The target was a YozE family protein from Achromobacter.

Target sequence: MKYTEFSQWLGQQRERNDPVGDLARDAFDDKRTYKLRSLAEWLSYLDSVGVGSGDAAALACKKAWAEYEAGLNW

Starting minibinder sequence: PNLTFEEGKATTLTIKAGDKTYEAKIVLERDSKNNYFFIILAPEAAENDPEFQKKLKEVEKELREKAKSLNGGIAKGEVYVFYDSNLKAN

Predicted structure:
């Protein structure tokens, strides 16, 4: 299965000791996340598995996408 | 302001706070309900700088108004602020 650029970037964050690191480790174990291509798709997927918009994982997802997009535009 | 926002693309905003200059990243995003919102990433060092915080509040206000306008005035504009140590990593 081919990784999206975001999923590849997120996989590199697995050693972090913060919520983005927690998200990265969880996403590594969930191959359904590999095909998600936008923050909107990620937030919709998280909602579908019981993670609401105010939950720590959804906030971490917003931060991760912003970091990813900022890193690509340096 | 001449800043142009493209969904999913970071825009750099330079904020001068006293003798220090910080670079924040602003990203325009859309949620699963098709509502636009902004994310601001700021350097971790800026979190404890009160001059930065004052200017950040003005930026947040402007972006909330912008997001509300993009949503046609129906949904309230949201702005999320995160502090990020990775902006200092290199």
């Amino acid at each position: 299965m081919k990784y999206t650029e975001f999923s590849q970037w997120l996989g590199q964050q697995r050693e972090r000791n913060d919520p983005v690191g927690d998200l990265a480790r969880d996403a590594f174990d969930d191959k359904r996340t590999y095909k998600l291509r936008s923050l909107a798709e990620w937030l919709s997927y998280l909602d579908s598995v019981g993670v609401g918009s105010g939950d720590a994982a959804a906030l971490a997802c917003k931060k991760a996408w912003a970091e990813y997009e900022a890193g690509l535009n340096w | 302001p001449n800043l142009t926002f493209e969904e999913g693309k970071a825009t750099t905003l330079t904020i001068k706070a006293g003798d220090k200059t910080y670079e924040a990243k602003i990203v325009l995003e859309r949620d699963s309900k098709n509502n636009y919102f902004f994310i601001i990433l700021a350097p971790e060092a800026a979190e404890n700088d009160p001059e930065f915080q004052k200017k950040l509040k003005e930026v947040e206000k402007e972006l909330r108004e912008k997001a509300k306008s993009l949503n046609g005035g129906i949904a309230k504009g949201e702005v999320y602020v995160f502090y990020d140590s990775n902006l200092k990593a290199n």

Every structure and outcome here is a model's prediction of the interface, and none was measured in a lab.

In the first step, grafting Lys9Arg and Ile39Phe onto the starting design greatly loosened its predicted grip, so the start remained the incumbent. The binder's Lys9, in a loop, had no steady contact, while Ile39 on strand 3 lay against target Lys62 and Ala66. The variant could not be placed on the target with confidence. An aromatic ring may have been too bulky against that helix, though neither substitution was tested alone.

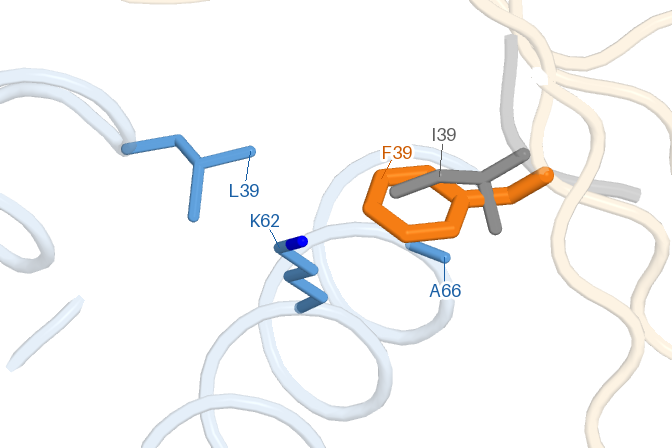
Ile39Phe is shown near target Leu39, Lys62 and Ala66, with the old side chain gray, the new one orange and target residues blue. Each close-up shows one of several predicted models, with close polar atoms joined by dashes; the text goes by what most predictions agree on, which may be fewer bonds.

Per the model, Glu29Gln with Asp84Asn probably did little to affinity, and the incumbent stayed. Both binder acids had faced like charges: Glu29 on strand 2 sat near target Glu69, and Asp84 on strand 4 near target Glu67. The amides hydrogen bonded to those glutamates, with Gln29 still resting on target Leu39 and Asn84 reaching target Leu72. Trading repulsion for hydrogen bonds looked favorable, and the contacts did not explain why it earned nothing.

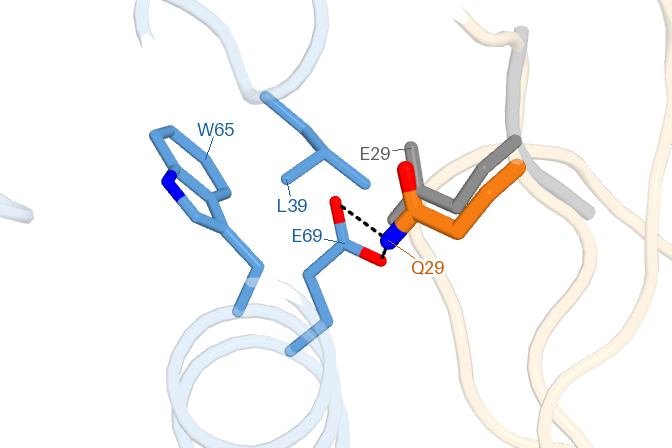
Glu29Gln is shown with target Leu39, Trp65 and Glu69.

Swapping in Asp31Thr was predicted to leave an about equally good binder, and it was not kept. On strand 2, the old and new side chains both only grazed target Ala40, which suggested a peripheral position. Binder Ser32 lost its contact with target Ser44, and binder Tyr80 its hydrogen bond to target Lys62, at no evident cost.

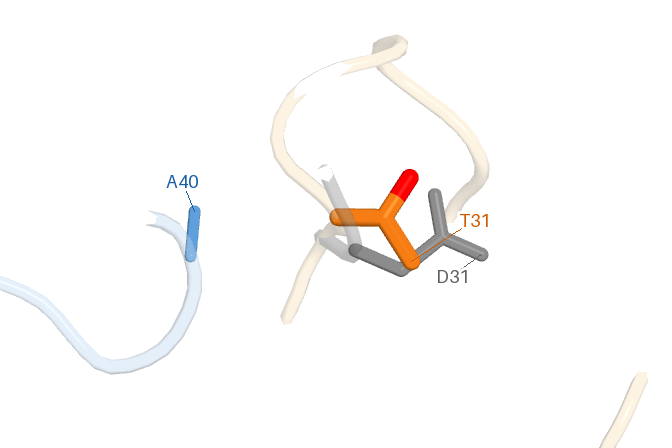
Asp31Thr is shown beside target Ala40.

The call for Glu29Ile was that predicted binding went sharply down, so it was dropped. Binder Glu29 had leaned on target Leu39 close to target Glu69, and with isoleucine the model found no reliable binding arrangement. Since glutamine had been tolerated, losing the charge was an unlikely cause. The position more plausibly needed a flexible side chain with a polar tip, which the beta-branched, nonpolar isoleucine could not supply.

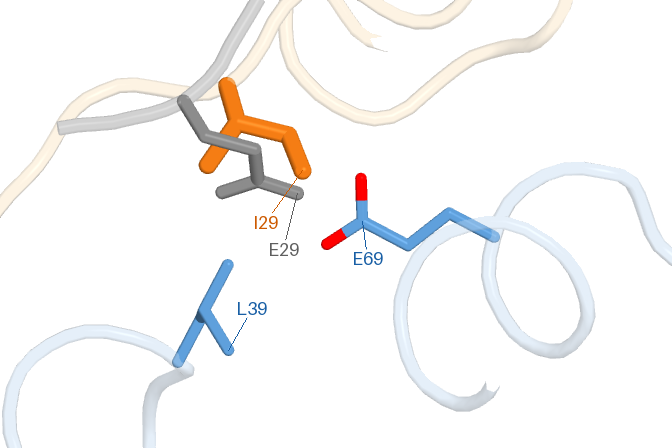
Glu29Ile is shown with target Leu39 and Glu69.

Grafting Leu41Lys onto the incumbent badly weakened its modelled grip, and the substitution was discarded. On binder strand 3, Leu41 had covered target Ala66 and Glu67. Lysine might have paired with that glutamate, but no convincing complex emerged. The likely problem was putting a charge, which is costly to strip of water, where leucine had provided nonpolar packing.

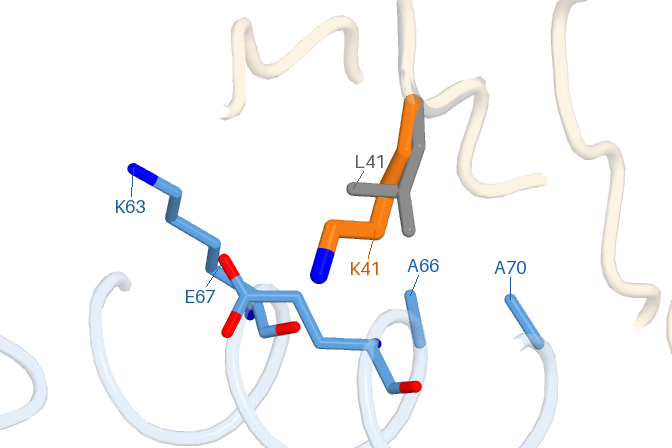
Leu41Lys is overlaid on the earlier design's pose, with target Lys63, Ala66, Glu67 and Ala70.

According to the model, Asp84Tyr probably lowered affinity, and the incumbent stood. The tyrosine replaced the repulsion from target Glu67 with a hydrogen bond and spread over target Lys63, Leu72 and Trp74. Other contacts appeared too, but binder Val27 came off target Ala66, and binder Tyr80 and Phe82 stopped packing against target Lys62. The large ring seemed to gain its contacts at the expense of the central ones.

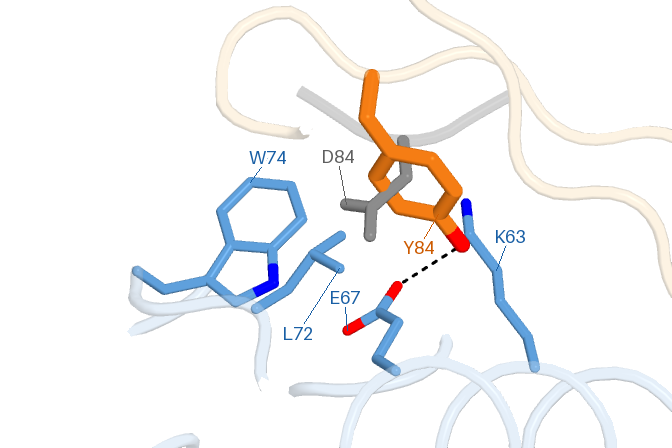
Asp84Tyr is shown with target Lys63, Glu67, Leu72 and Trp74.

Swapping in Val27Lys left a far weaker predicted binder, which was set aside. Val27 on binder strand 2 had sat against target Ala66, whereas the lysine variant had no dependable placement. Much as at binder position 41, a long charged side chain appeared ill suited to the nonpolar patch around that alanine, even with target Glu69 nearby.

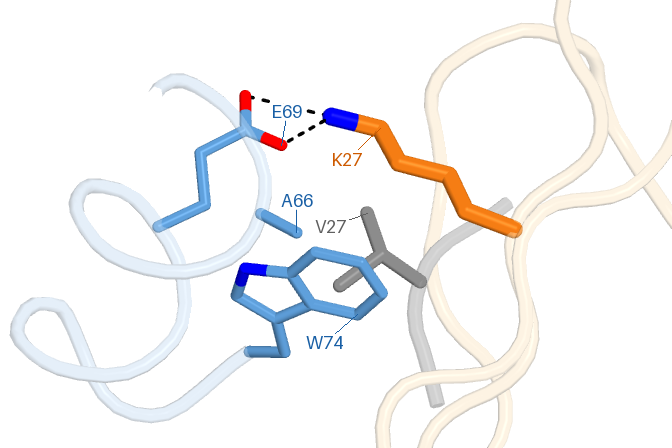
Val27Lys is shown with target Ala66, Glu69 and Trp74.

For Lys9Met with Val27Ala, the computed call was that binding went down, and neither was kept. Binder Ala27 no longer reached target Ala66 and only skimmed target Glu69. In the binder loop, Met9 brushed target Asn73, and Ala10 gained a backbone hydrogen bond to that same residue. Losing the valine's packing was the likelier cause, although the pairing left that unproven.

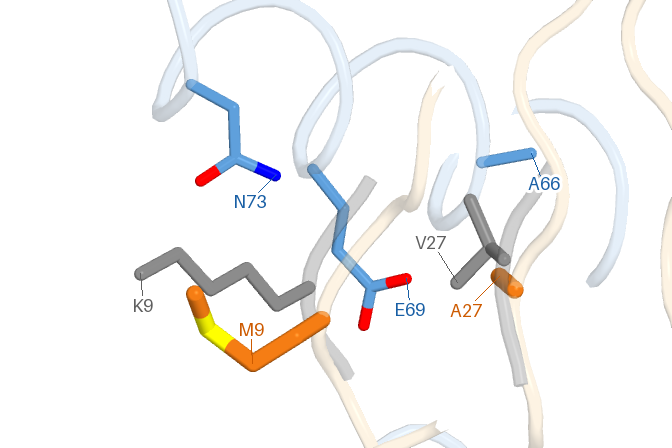
Val27Ala and Lys9Met are shown with target Ala66, Glu69 and Asn73.

Adding Gly8Asn and Ala10Leu to the incumbent severely loosened its predicted hold, and both were rejected. In this binder loop, Gly8 had lightly touched target Glu69 and Ala10 had nestled against target Ala70. With both enlarged, the model could not settle on a complex. Leucine may have overfilled a close approach, or the loop may have needed glycine's backbone freedom.

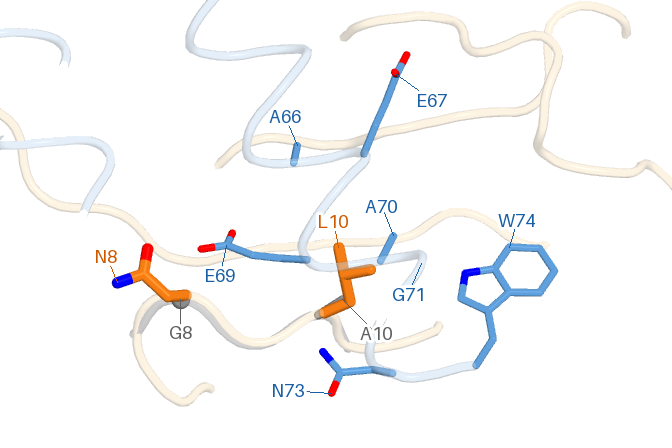
Ala10Leu and Gly8Asn are overlaid on the earlier design's pose, near target Ala66, Glu69, Ala70 and Asn73.

Per the model, Phe82Leu probably cut affinity by a wide margin, so the phenylalanine stayed. From binder strand 4, its ring had spanned target Leu59, Lys62 and Lys63, and the leucine variant gave no trustworthy pose. Lysines offer long hydrocarbon stems to pack against, and a broad, flat ring presumably covered them in a way that a smaller hydrophobic group could not.

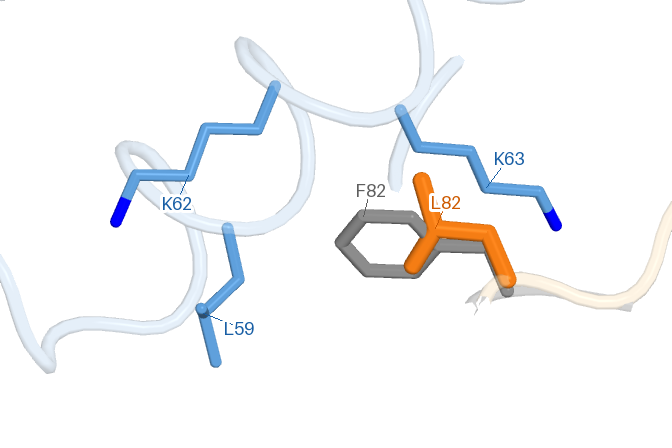
Phe82Leu is overlaid on the earlier design's pose, with target Leu59, Lys62 and Lys63.

Swapping in Ser32Glu made a stronger predicted binder, which became the incumbent. Serine in this binder loop had touched only target Ser44, while glutamate lay against target Leu43 as well. No salt bridge appeared, so the benefit may have come from the longer side chain's reach. Binder Tyr80 again lost its hydrogen bond to target Lys62, another sign that this bond was dispensable.

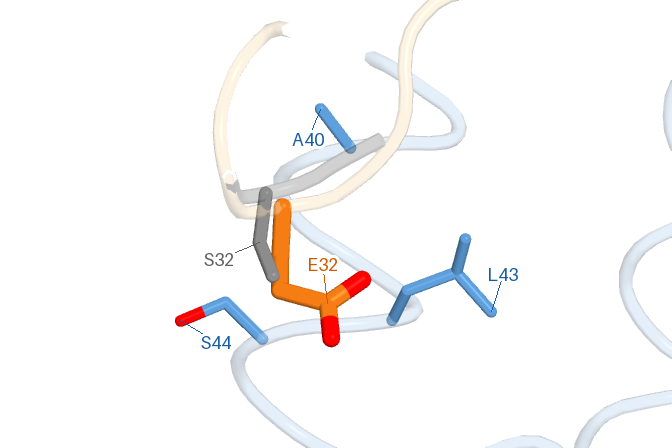
Ser32Glu is shown with target Ala40, Leu43 and Ser44.

The call for Phe37Ile with Asn86Lys was that modelled binding went up, and both were carried forward. On binder strand 3, Phe37 had contacted target Leu39 and Lys62, and isoleucine kept only the latter. In a binder loop, Asn86 had hydrogen bonded to the backbone of target Asn73 and rested on target Trp74, whereas Lys86 found no steady partner. These losses did not explain the gain, and neither substitution could be credited alone.

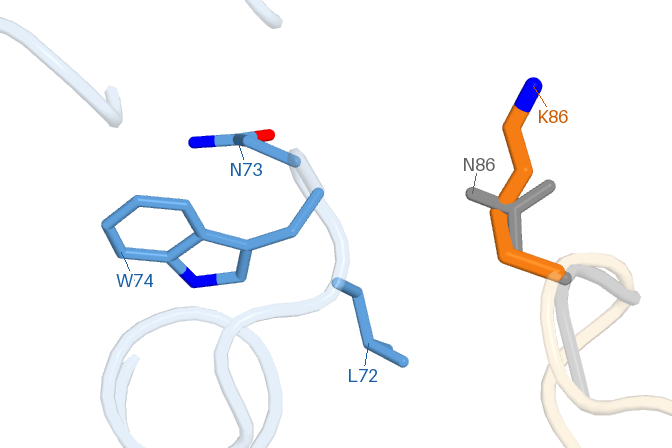
Asn86Lys is shown with target Leu72, Asn73 and Trp74.

Grafting on Ala75Pro and Asp84Ser improved the predicted grip, and the pair joined the incumbent. Binder position 75, in a loop, had no regular target contact before or after. Ser84 removed the like charge beside target Glu67 and only grazed target Glu67, Leu72 and Trp74, while binder Lys86 settled onto that leucine. Relieving repulsion without adding bulk may have helped, as may stiffening the loop with proline, but this step could not separate the two.

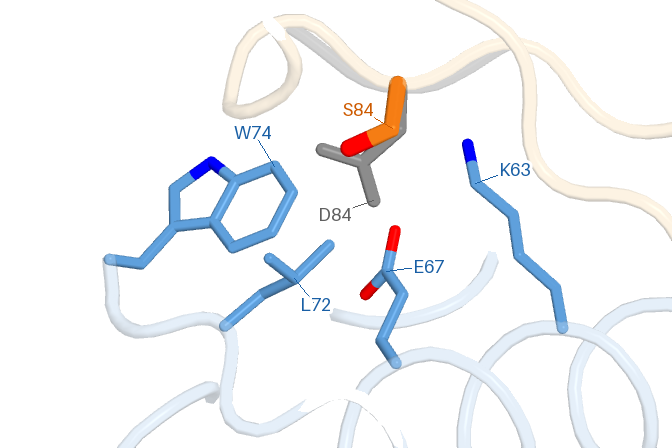
Asp84Ser is shown with target Lys63, Glu67, Leu72 and Trp74.

In the model's view, Tyr83Val probably lowered affinity a great deal, and it was not adopted. Both residues made the same backbone hydrogen bond from binder strand 4 to target Lys63. Binder Lys86 slipped off target Leu72, which seemed too little to account for such a drop. The tyrosine may have been supporting the binder's own fold.

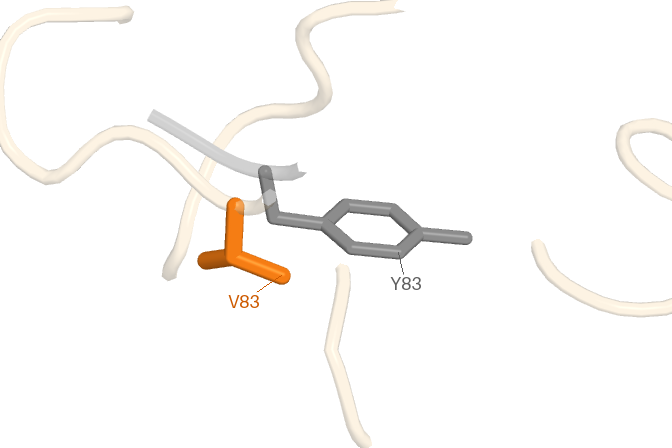
Tyr83Val is shown with no target residue close enough to be drawn.

Swapping in Ser85Lys and Lys86Ala was expected to leave the binder about as good as before, so the incumbent was retained. In this binder loop, Lys85 lay against target Trp74, which serine had scarcely reached. Ala86 kept target Leu72 but gave up target Asn73 and Trp74. Binder Val27 also met target Glu69, and binder Ser84 hydrogen bonded to target Glu67. Gains and losses apparently balanced.

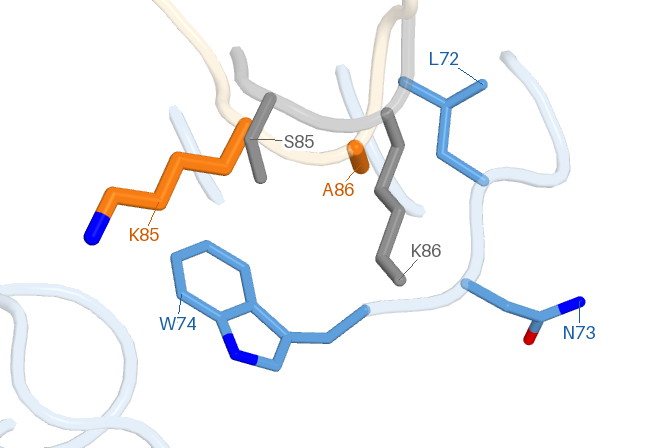
Lys86Ala and Ser85Lys are shown with target Leu72, Asn73 and Trp74.

For Ile39Met with Ser84Met, predicted binding was down, and both were discarded. Binder Met39 kept target Lys62 and Ala66 and added target Leu39, while Met84 pressed against target Glu67 and Leu72, which serine had only skimmed. However, binder Phe82 lost target Leu59 and binder Lys86 lost target Leu72. As with Asp84Tyr, longer side chains may have displaced more useful packing, though either methionine could have been responsible.

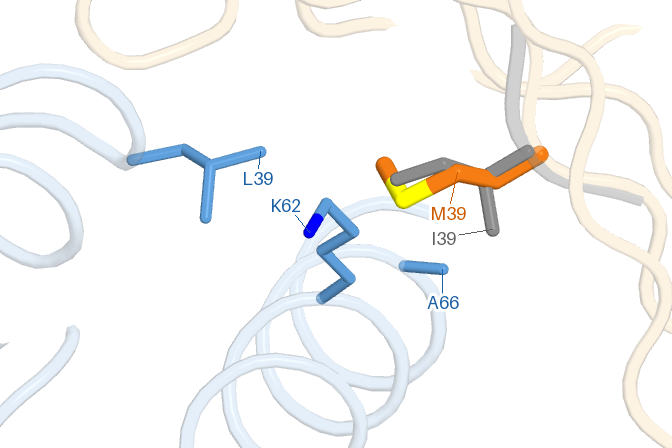
Ile39Met is shown with target Leu39, Lys62 and Ala66.

Grafting Phe82Gln and Lys86Arg onto the incumbent greatly loosened its computed grip, and neither was kept. Binder Gln82 retained target Lys63 but lost target Leu59 and Lys62. Binder Arg86 stayed on target Leu72, left target Asn73 and Trp74, and came near the like charge of target Arg16. Given the Phe82Leu result, losing the ring was a plausible main cause, perhaps compounded by that repulsion.

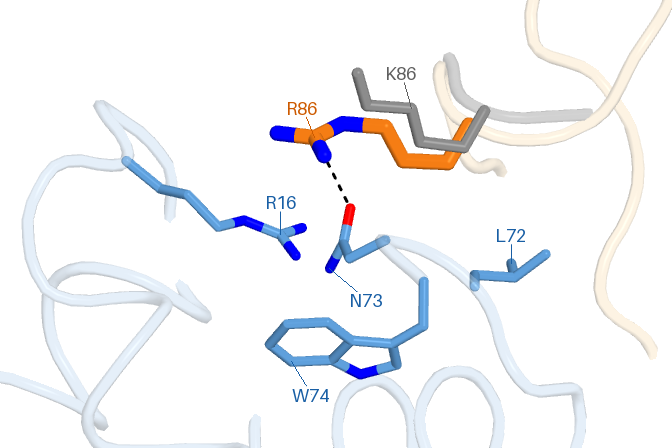
Lys86Arg is shown with target Arg16, Leu72, Asn73 and Trp74.

The best design overall carried Ser32Glu, Phe37Ile, Ala75Pro, Asp84Ser and Asn86Lys. It was predicted to bind far better than the start, with a confidently modelled interface.

Final sequence: PNLTFEEGKATTLTIKAGDKTYEAKIVLERDEKNNYIFIILAPEAAENDPEFQKKLKEVEKELREKAKSLNGGIPKGEVYVFYSSKLKAN

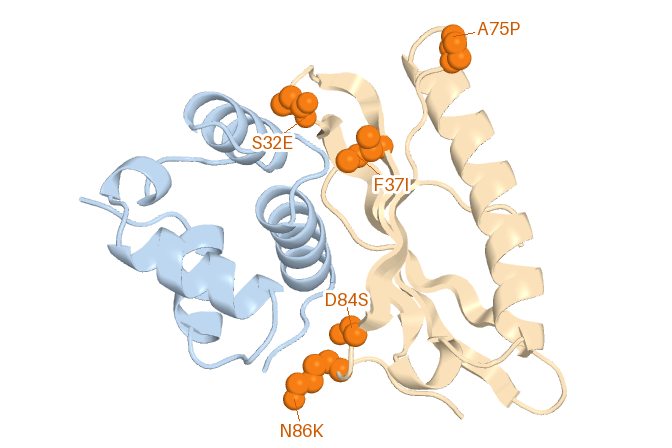
The whole final complex is shown with the target pale blue, the binder pale orange and the side chains that differ from the start as orange spheres.

For this target, the predictions favored binder strands laying closely fitted, mostly nonpolar side chains along the helical stretch from target Leu59 to Ala70. Binder Val27, Ile39 and Leu41 surrounded target Ala66, while binder Ala10 and Lys25 met target Ala70. The rings of binder Tyr80 and Phe82 covered target Leu59 and Lys62, and Phe82 also reached target Lys63. Tyrosine was preferred to valine at binder position 83, even though its hydrogen bond to the target used the backbone.

Around that core, the predictions favored a flexible polar residue at binder position 29 and a glutamate at 32 reaching target Leu43 and Ser44. They also favored a small, neutral Ser84 together with Pro75, and Ile37 together with Lys86, though these gains were seen only as pairs. That lysine ended up along the target's Leu72 to Trp74 tail.

The changes to avoid in the binder were lysine at 27 or 41, isoleucine at 29, loss of the ring at 82 and a bulky residue at 84. Paired steps also argued, less firmly, against shrinking Val27, enlarging Gly8 and Ala10, or replacing Ile39 with phenylalanine or methionine. Extra hydrogen bonds and edge contacts did not reliably improve predicted binding, and preserving the central packing appeared to matter more.